The target was a phage tail assembly protein from Azospirillum.

Target sequence: MDNETQTQPDELVIELRKPVELTGKVYPELRLREPTCGEVAAAQKAGGGMVADIILVSLVSGVPKPAVEKIGYRDAKQAVDYLAGFM

Starting antibody Fv, with the heavy and light chains each numbered sequentially: VH: EVQLVESGGGLVQPGGSLRLSCAASGFSIRGRIMHWVRQAPGKGLEWVASIRAFFGSISYADSVKGRFTISADTSKNTAYLQMNSLRAEDTAVYYCARETKPRYDPEKNRYYRTIAYWGQGTLVTVSS VL: DIQMTQSPSSLSASVGDRVTITCRASQSFDDYVAWYQQKPGKAPKLLIYSDSNRQSGVPSRFSGSRSGTDFTLTISSLQPEDFATYYCQQSDFYPVTFGQGTKVEIK

Folding the sequences together gives this model.
């Protein structure tokens, strides 16, 4: 229900529909957890919208920002929705 | 109580401009996805644009790209639709709508969102 | 883009009838369909979300289901207040798309 707080899983593992490669390393998945206040602040300082989303996913997953930028939108949307559930 | 109230509709000539407002109450639009959806007389629903307020993620329907601009002012708790270069086919009732927060489906391990709240609509007529 | 094709475009029914409206997606997708009711001169009202869940305050006679790319809204026993136009909607892909609508009229 819109007005109810929902329980988030402690970790969300998203197996990417298309694994991402950066500098010879393959990232087949995202592993996400609740962000720290510092991570949220750093992402918001960098800008709004998709830029902040990409940075937050990168900080929380440990996947480099350039690799996160290559993730297909359907997978990225799921990551963003998980993280938004904490905020 | 959640309310969305659209305003700013009216009669305008082709090539003209209008700015629609969607005043929200009972919730903060900050972080929420707001939509504009239009309905031409006697026709079905057509999605126009979306914005995630404050964060600024924006999407448009192809039919309005380059002519319409969606925006939000979280301090006024209001979303806007600036409509430029209006055409006769833009004639419609314009609804403001809000999504729910993302909800988790543990069976599918997926999040979903739903457009759950709608305003009353504001009529835009584009006619010579 | 995902097109949502509703059938029938309109139907006539009597109070107490079982009514079935089908929405077919033009391609497979992982996300969910919502169903809306709209009465003349009014905004759409959410009935069903995530394929089969009723929104708060929606009577139990409304149900939704999914089989592959086919999504169904069923009204088990039509009531006078159910005469309206019904729309399905998907939002997994931008652009967000609605079915063209099904008008349910009094026979």
């Amino acid at each position: 229900m819109d007005n109810e707080t929902q329980t988030q899983p402690d970790e969300l593992v998203i197996e990417l529909r298309k694994p991402v490669e950066l500098t010879g390393k393959v990232y087949p998945e995202l592993r996400l957890r609740e962000p720290t206040c510092g991570e949220v602040a750093a992402a918001q300082k960098a800008g709004g919208g998709m830029v902040a989303d990409i940075i937050l996913v990168s900080l929380v997953s440990g996947v480099p920002k350039p690799a996160v930028e290559k993730i297909g939108y359907r997978d990225a949307k799921q990551a963003v929705d998980y993280l938004a559930g904490f905020m | 109580e959640v309310q969305l109230v659209e305003s700013g509709g009216g009669l305008v000539q082709p090539g003209g401009s209008l700015r629609l407002s969607c005043a929200a109450s009972g919730f903060s639009i900050r972080g929420r996805i707001m939509h504009w959806v239009r309905q031409a007389p006697g026709k079905g629903l057509e999605w126009v644009a979306s914005i995630r307020a404050f964060f600024g993620s924006i999407s448009y329907a192809d039919s309005v790209k380059g002519r319409f601009t969606i925006s939000a002012d979280t301090s006024k708790n209001t979303a806007y639709l600036q409509m430029n270069s209006l055409r006769a086919e833009d004639t419609a009732v314009y609804y403001c709508a809000r999504e729910t927060k993302p909800r988790y489906d543990p069976e599918k391990n997926r999040y979903y969102r739903t457009i759950a709240y709608w305003g009353q609509g504001t009529l835009v007529t584009v006619s010579s | 883009d995902i097109q949502m094709t509703q059938s029938p475009s309109s139907l006539s029914a009597s109070v107490g009838d079982r009514v079935t409206i089908t929405c077919r997606a033009s391609q497979s997708f992982d996300d969910y369909v919502a169903w809306y009711q709209q009465k003349p001169g009014k905004a759409p009202k959410l009935l069903i979300y995530s394929d089969s869940n009723r929104q708060s305050g929606v009577p139990s006679r409304f149900s939704g289901s999914r089989s592959g790319t086919d999504f169904t809204l069923t009204i088990s026993s039509l009531q006078p207040e159910d005469f309206a136009t019904y729309y399905c909607q998907q939002s997994d892909f931008y652009p967000v798309t609605f079915g063209q609508g099904t008008k349910v009229e009094i026979k």

All structures and outcomes here came from computational prediction, and none was checked by experiment.

The first variant combined heavy G56→Q and light F93→E. The glycine had grazed target G49, and the phenylalanine had rested against target R74. Here's what the pair did in the model: it left affinity about the same. Q56 still made little contact, while E93 formed a salt bridge with target R74. Arginine can partner either a ring or an acid, so this may have been an even trade. The starting design remained the parent sequence.

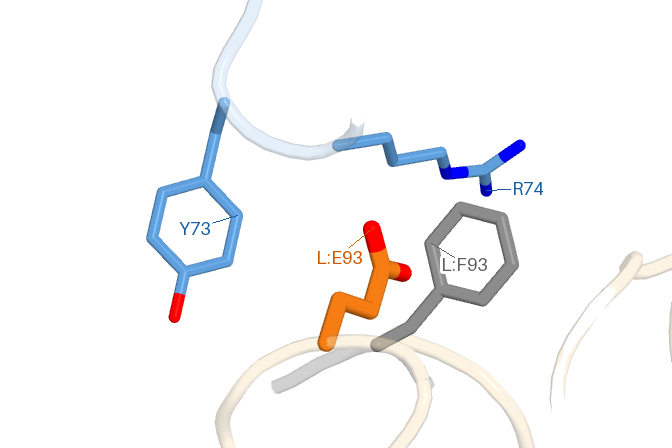
Light F93→E near target Y73 and R74, with the old side chain in gray, the new one in orange and target residues in blue. Dashes in these pictures mark polar contacts in a single prediction; some don't hold up in repeat predictions, and the text doesn't count them.

Light S91→Y enlarged a CDR-L3 residue that had only brushed target K77. The replacement seemed to leave predicted affinity intact, and it was not kept. Y91 made a backbone hydrogen bond to target K77, a contact that needs no aromatic ring. Nearby, light F93 moved from target R74 to Y73 and light Y94 lost its packing there, so gains and losses may have balanced.

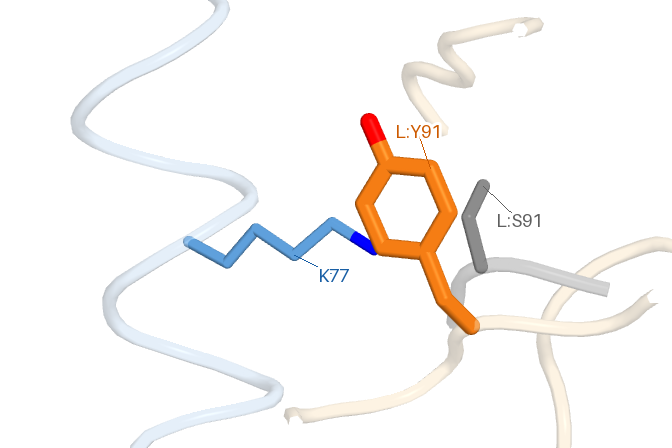
Light S91→Y beside target K77.

Heavy F55→M came with light S91→I. In CDR-H2, F55 had lain against target G49 and shared a backbone hydrogen bond with it, while S91 was at the fringe of target K77. Predicted binding stayed put, as did the parent sequence. M55 kept that bond and settled against target Q44 and G48, and I91 bonded to target K77 through its backbone. Neither hydrogen bond called for a particular side chain, which may explain the tolerance.

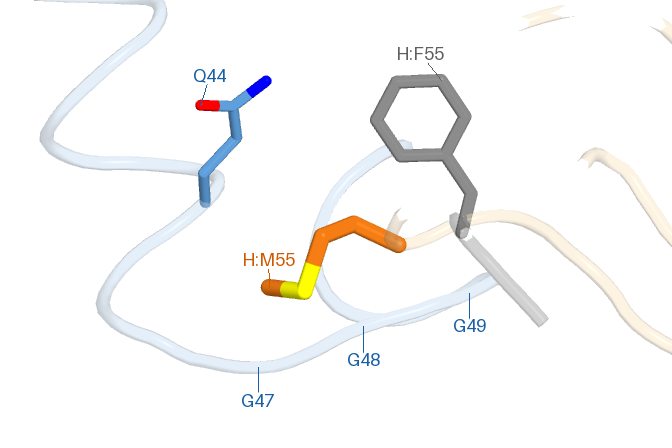
Heavy F55→M with target Q44, G47, G48 and G49.

Heavy R103→H changed a CDR-H3 residue that had skimmed target D2, N3, E4 and Q6. Our calculations indicated that it was roughly neutral toward complex formation, and it was set aside. H103 leaned on target M1 and hydrogen-bonded to its backbone. Chain ends are often mobile, so these new contacts may have been worth little.

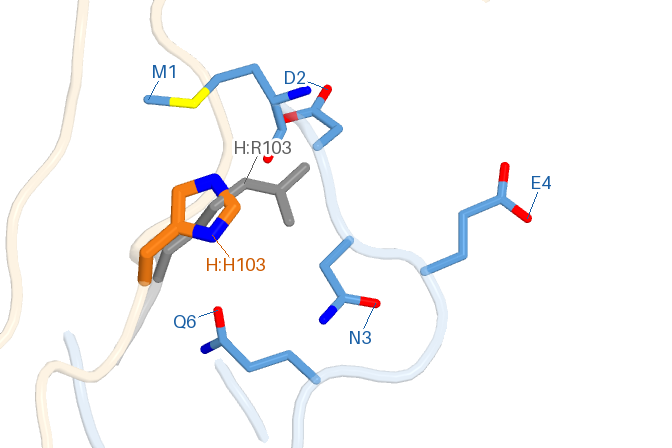
Heavy R103→H near target M1, D2, N3, E4 and Q6.

Heavy Y111→F removed a hydroxyl from CDR-H3. The tyrosine had nestled among target Q8, D81 and Y82, with a hydrogen bond to Q8 and a backbone bond to Q78. With this replacement, modelled affinity was preserved, and the parent sequence stood. F111 lost the bond to target Q8 but kept the rest, suggesting that the ring mattered more than its hydroxyl.

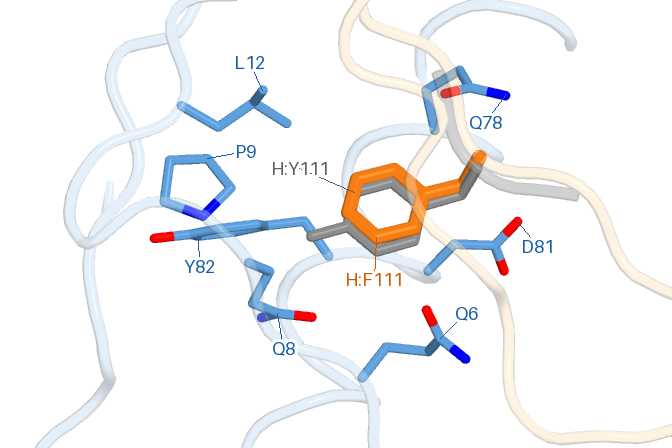
Heavy Y111→F among target Q6, Q8, P9, L12, Q78, D81 and Y82.

Heavy S57→R, Y111→A and Y117→R were then tried with light S56→K. Besides the Y111 contacts just described, Y117 had hydrogen-bonded to target D2, S57 had grazed target M50 and D53, and light S56 had no lasting contact. Together they lowered predicted affinity and were dropped. The model could not place this variant reliably. Losing the ring at heavy 111 was a plausible cause, since phenylalanine had been tolerated, but the added positive charges could also have contributed.

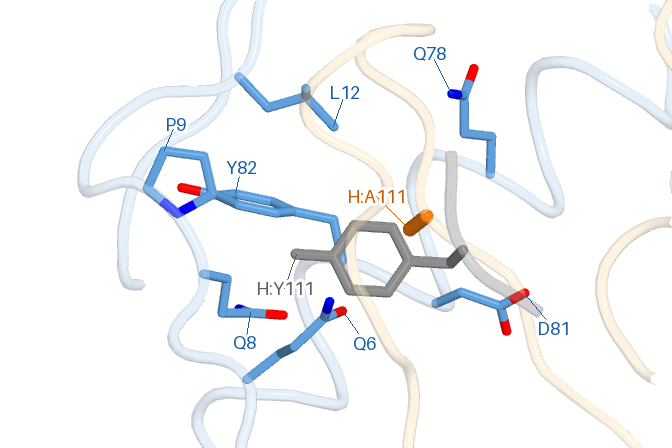
The site of heavy Y111→A, with target Q6, Q8, P9, L12, Q78, D81 and Y82.

Heavy G31→Y was paired with heavy F55→M. G31, in CDR-H1, had no regular partner on the target, and F55 had sat against target G49. The pair appeared to enhance predicted affinity, and this became the parent sequence. Y31 reached target M87, while M55 kept its backbone bond and contacted target A52, D53 and L56. Heavy F54 also gained packing against target V40, Q44 and M87. Broader coverage of this largely nonpolar patch probably helped, though neither replacement was tested alone.

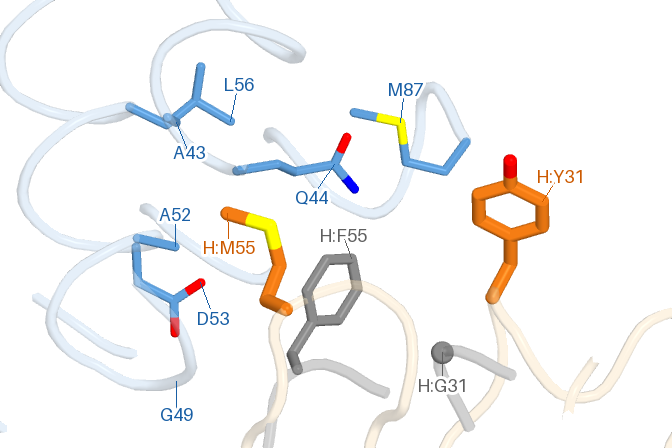
Heavy F55→M and G31→Y with target A43, Q44, G49, A52, D53, L56 and M87.

The next variant carried heavy R52→Y and N109→R plus light Y49→W and Y94→I. In the parent sequence, R52 had lightly touched target V80 and A84, N109 had hydrogen-bonded to the backbone of target V13, and Y94 had brushed target Y73. Framework residue Y49 had no consistent contact. Predicted binding went down sharply, and the set was discarded. No dependable pose emerged, and the modest contacts of the old residues did not explain so large a drop.

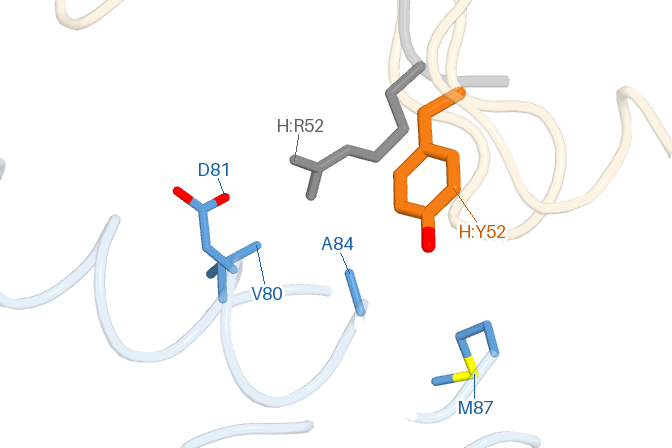
The site of heavy R52→Y, with target V80, D81, A84 and M87.

Heavy P102→S replaced a CDR-H3 proline that had pressed against target D81. Our calculations indicated that this disfavored complex formation, so the proline stayed. Serine still touched target D81, but heavy R113 lost its packing there, and light S91 lost the backbone bond to target K77 that it made in this parent sequence. Proline restricts the backbone, and it probably held the loop in a shape that served its neighbors.

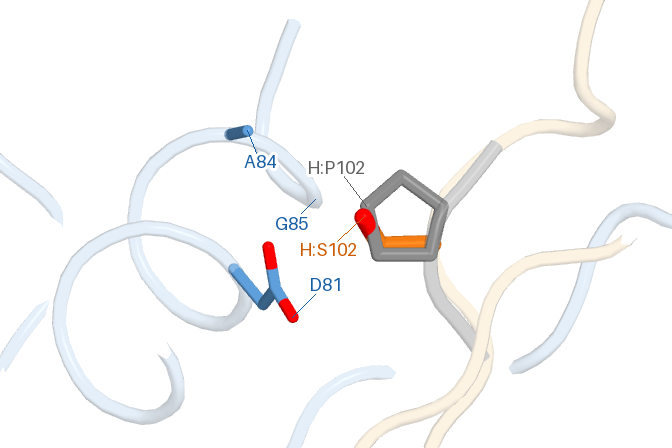
Heavy P102→S beside target D81, A84 and G85.

Light D30→R and S91→K put positive charges in place of a salt bridge to target R17 and a backbone bond to target K77. Where both were made, predicted affinity slipped, and neither was retained. R30 now sat near target R17 and R74, and K91 had no stable contact. Repulsion from this basic face of the target was the likely reason, though the blame could not be divided.

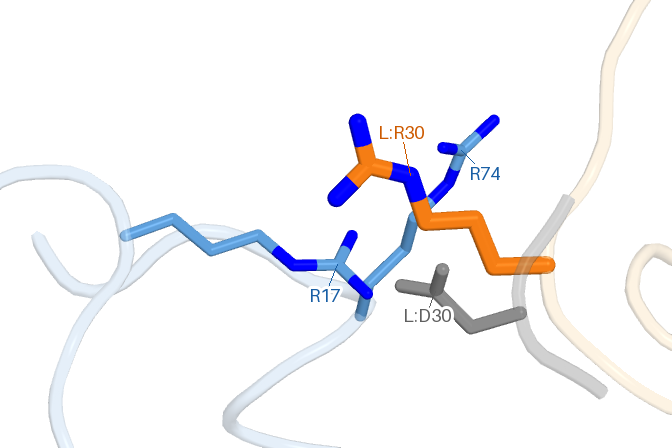
Light D30→R near target R17 and R74.

Heavy F54→L, M55→F, S57→Q and T100→P came together. F54 had covered target V40, Q44 and M87, and M55 had met target A52, D53 and L56. S57 had only skimmed target G49 and D53, and T100 had no steady partner. The combination raised predicted affinity and became the parent sequence.

L54 stayed against target Q44 and M87, and the restored F55 spread across target A43, Q44, A52 and L56. The longer Q57 lay on target G49 and hydrogen-bonded to D53. P100 just reached target E4, to which heavy K101 and Y117 gained hydrogen bonds. A closer CDR-H2 fit and a stiffer CDR-H3 could both have contributed.

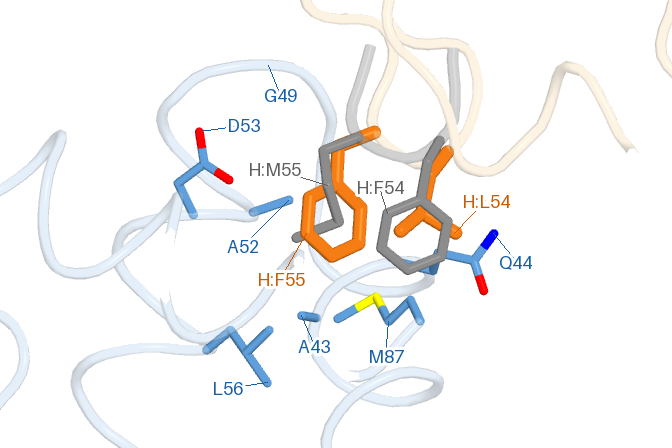
Heavy M55→F and F54→L with target A43, Q44, G49, A52, D53, L56 and M87.

Heavy L54→E and R110→P were combined with light F93→Y and Y94→L. L54 had contacted target Q44 and M87, and R110 had rested on target Q78, close to the like-charged R17. Light F93 had leaned on target R74, and Y94 had grazed target Y73. The set seemed to diminish predicted affinity greatly and was left behind. The model found no trustworthy arrangement. A charge on the nonpolar patch or a proline distorting CDR-H3 might each have been responsible.

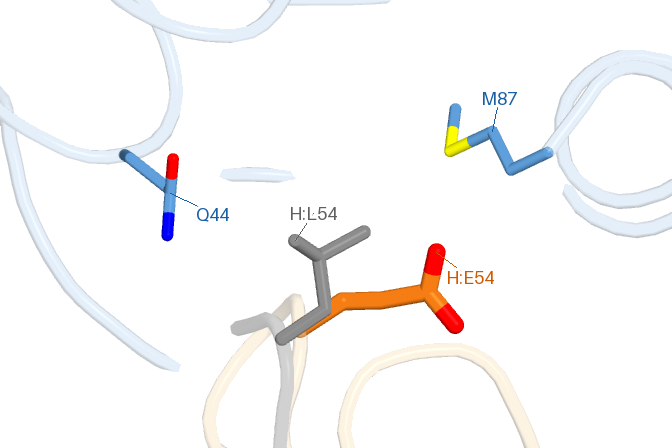
Heavy L54→E near target Q44 and M87, with the variant laid onto the earlier design's pose.

Heavy F55→I accompanied heavy R110→E. F55 had spanned target A43, Q44, A52 and L56, while R110 had lain on target Q78 near R17. Predicted binding fell steeply, so the parent sequence was unchanged. There was no reliable pose to inspect. An acid near target R17 looked attractive on charge alone, but it may have cost the packing against Q78. Alternatively, isoleucine, which branches close to the backbone, may have fitted poorly where phenylalanine and methionine had both served.

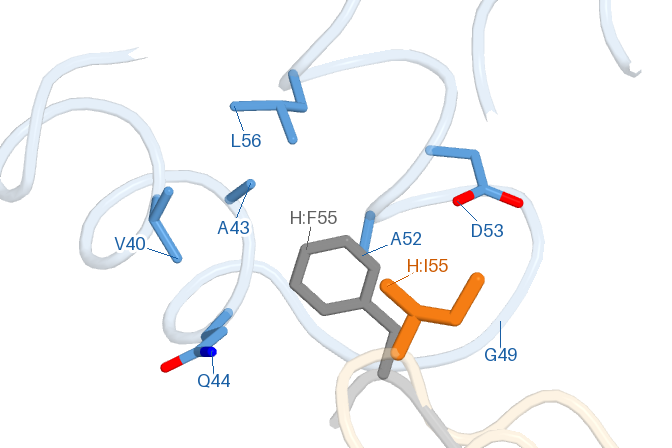
The site of heavy F55→I, with target V40, A43, Q44, G49, A52, D53 and L56.

Light P95→I altered a CDR-L3 residue with no persistent target contact. Our calculations indicated that it favored complex formation, and it entered the parent sequence. I95 made no lasting contact either. However, light F93 moved from target R74 onto M50 and Y73, and light S91 regained its backbone bond to target K77, lost when the previous parent sequence took over. Removing the proline probably let the loop present its other residues better.

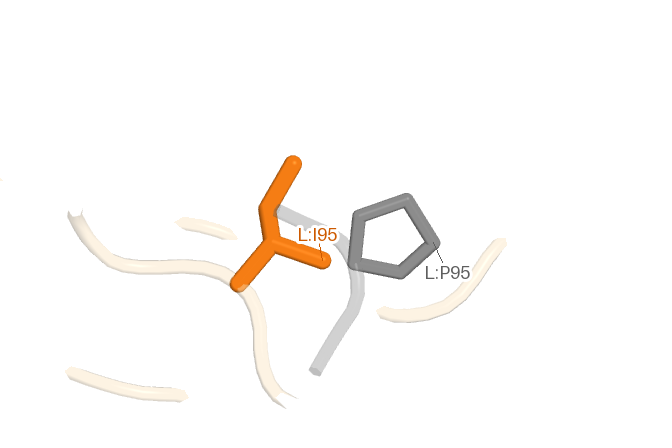
Light P95→I, with the old binder laid onto the new pose and no target residue near enough to draw.

Heavy G56→L and Y104→F were joined by light S28→P and F29→L. G56 had brushed target G49, and Y104 had rested on target P9 with a backbone bond to Q6. S28 had made a backbone bond to target R74, which F29 barely reached. With these replacements, predicted affinity held about level, and none was adopted. F104 kept its bond but lost the packing, L56 remained peripheral, and both light residues lost contact. Several contacts with target D2 also disappeared, suggesting that they were dispensable or offset by new packing on target N3 and R74.

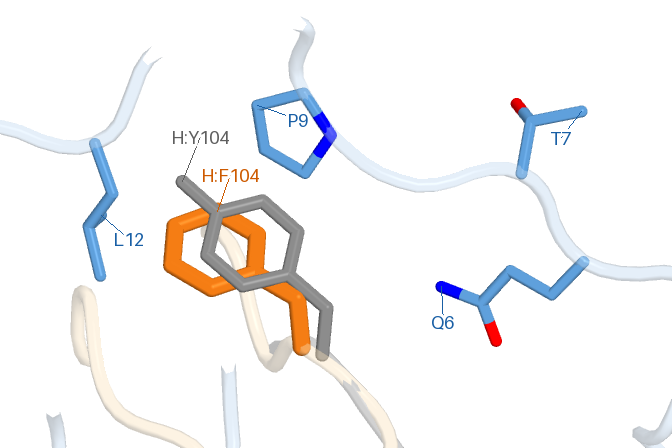
Heavy Y104→F with target Q6, T7, P9 and L12.

Heavy L54→F was tried with heavy R110→S. In this parent sequence, L54 had touched target V40 and M87 and made a backbone bond to Q44, while R110 still lay along target Q78. The pair lowered predicted affinity and was not carried forward. F54 covered the same patch without that bond, and the short S110 hardly reached target Q78. Heavy G26 and F27 also lost contact with target D2. Either replacement could have accounted for the decline.

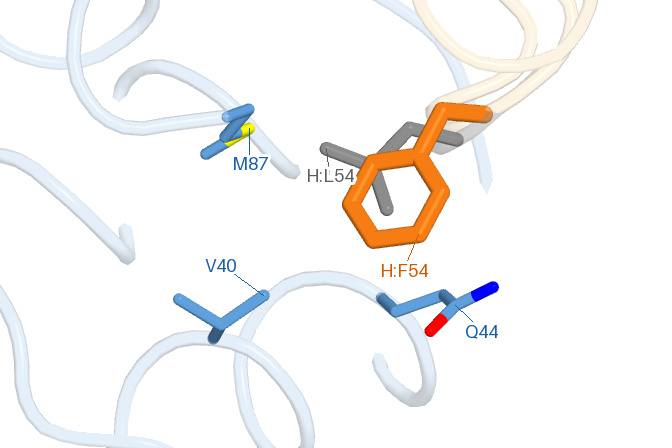
Heavy L54→F beside target V40, Q44 and M87.

Heavy L54→Q came with light S91→Q, F93→W and Y94→K. L54 had sat on target V40 and M87, and S91 had bonded to target K77. F93 had been surrounded by target M50, Y73, A76, K77 and V80, and Y94 had hydrogen-bonded to target D53. These replacements appeared to weaken predicted binding, and the parent sequence stayed. Q54 hydrogen-bonded to target Q44 but left the nonpolar residues. Q91 lost its bond, W93 lost its packing on target Y73, and K94 merely grazed that tyrosine. Small losses across both chains probably added up.

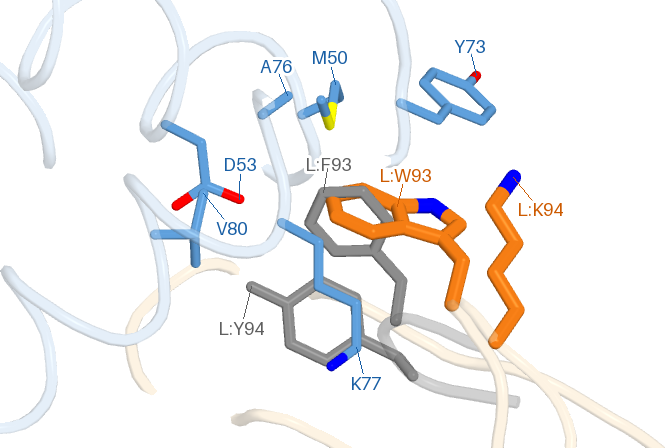
Light F93→W and Y94→K with target M50, D53, Y73, A76, K77 and V80.

Heavy Y31→G, L54→F and P100→T restored starting residues, alongside heavy Q57→E. By now Y31 had only slight contact with target M87, L54 lay against target V40 and M87, P100 rested on target E4, and Q57 hydrogen-bonded to target D53. Predicted binding dropped a long way, and the variant was discarded. The pose shifted, leaving G31 without a partner, F54 barely at target G48 and T100 against target M1. E57 contacted target M50 and Y73 but sat near the like-charged D53. That repulsion may have compounded the effect of the reversions.

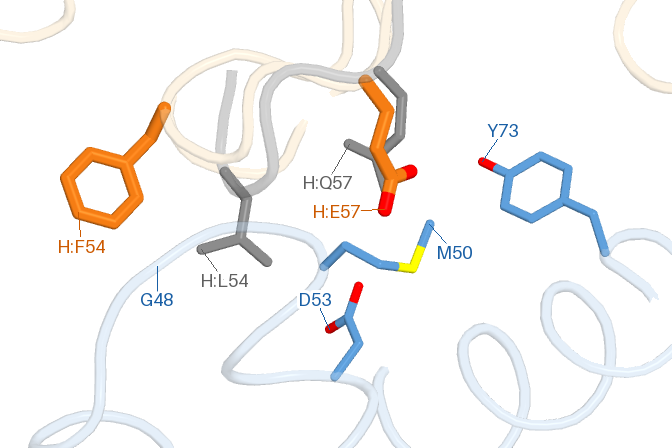
Heavy Q57→E and L54→F with target G48, M50, D53 and Y73, the old binder laid onto the new pose.

The best design overall carried heavy G31→Y, F54→L, S57→Q and T100→P with light P95→I. It was predicted to bind far better than the starting design, although confidence in its modelled interface was only moderate.

Final sequence: VH: EVQLVESGGGLVQPGGSLRLSCAASGFSIRYRIMHWVRQAPGKGLEWVASIRALFGQISYADSVKGRFTISADTSKNTAYLQMNSLRAEDTAVYYCAREPKPRYDPEKNRYYRTIAYWGQGTLVTVSS VL: DIQMTQSPSSLSASVGDRVTITCRASQSFDDYVAWYQQKPGKAPKLLIYSDSNRQSGVPSRFSGSRSGTDFTLTISSLQPEDFATYYCQQSDFYIVTFGQGTKVEIK

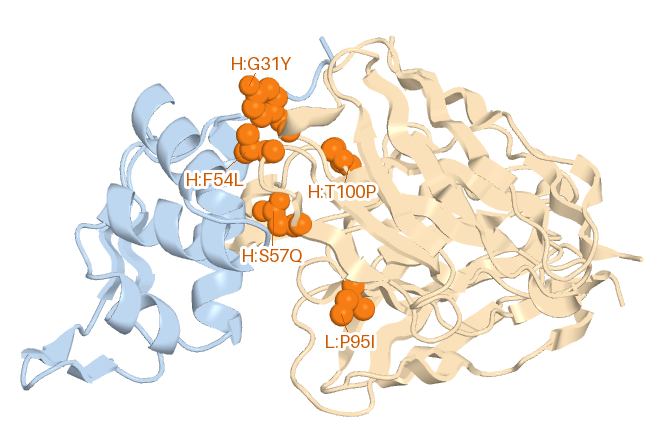
The whole final complex, with the target in pale blue, the binder in pale orange and side chains that differ from the start as orange spheres.

For this target, the predictions favored nonpolar side chains in CDR-H2: leucine at heavy 54 against target V40 and M87, and phenylalanine at heavy 55 over target A43, A52 and L56. Beside them, a neutral hydrogen-bonding residue at heavy 57 suited target D53. In CDR-H3, they favored proline at heavy 102, an aromatic ring at heavy 111 against target D81 and Y82, and arginine at heavy 110 along target Q78. Heavy R32, R98 and R113 complemented target D2, E4 and D81. In the light chain, they favored isoleucine over proline at 95, with F93 seated among target M50, Y73 and V80.

The predictions argued against serine at heavy 102. They also disfavored positive charge at light 30 and 91, polar residues at heavy 54, an acid at heavy 57, and isoleucine at heavy 55, although each of these appeared only in combination with other replacements.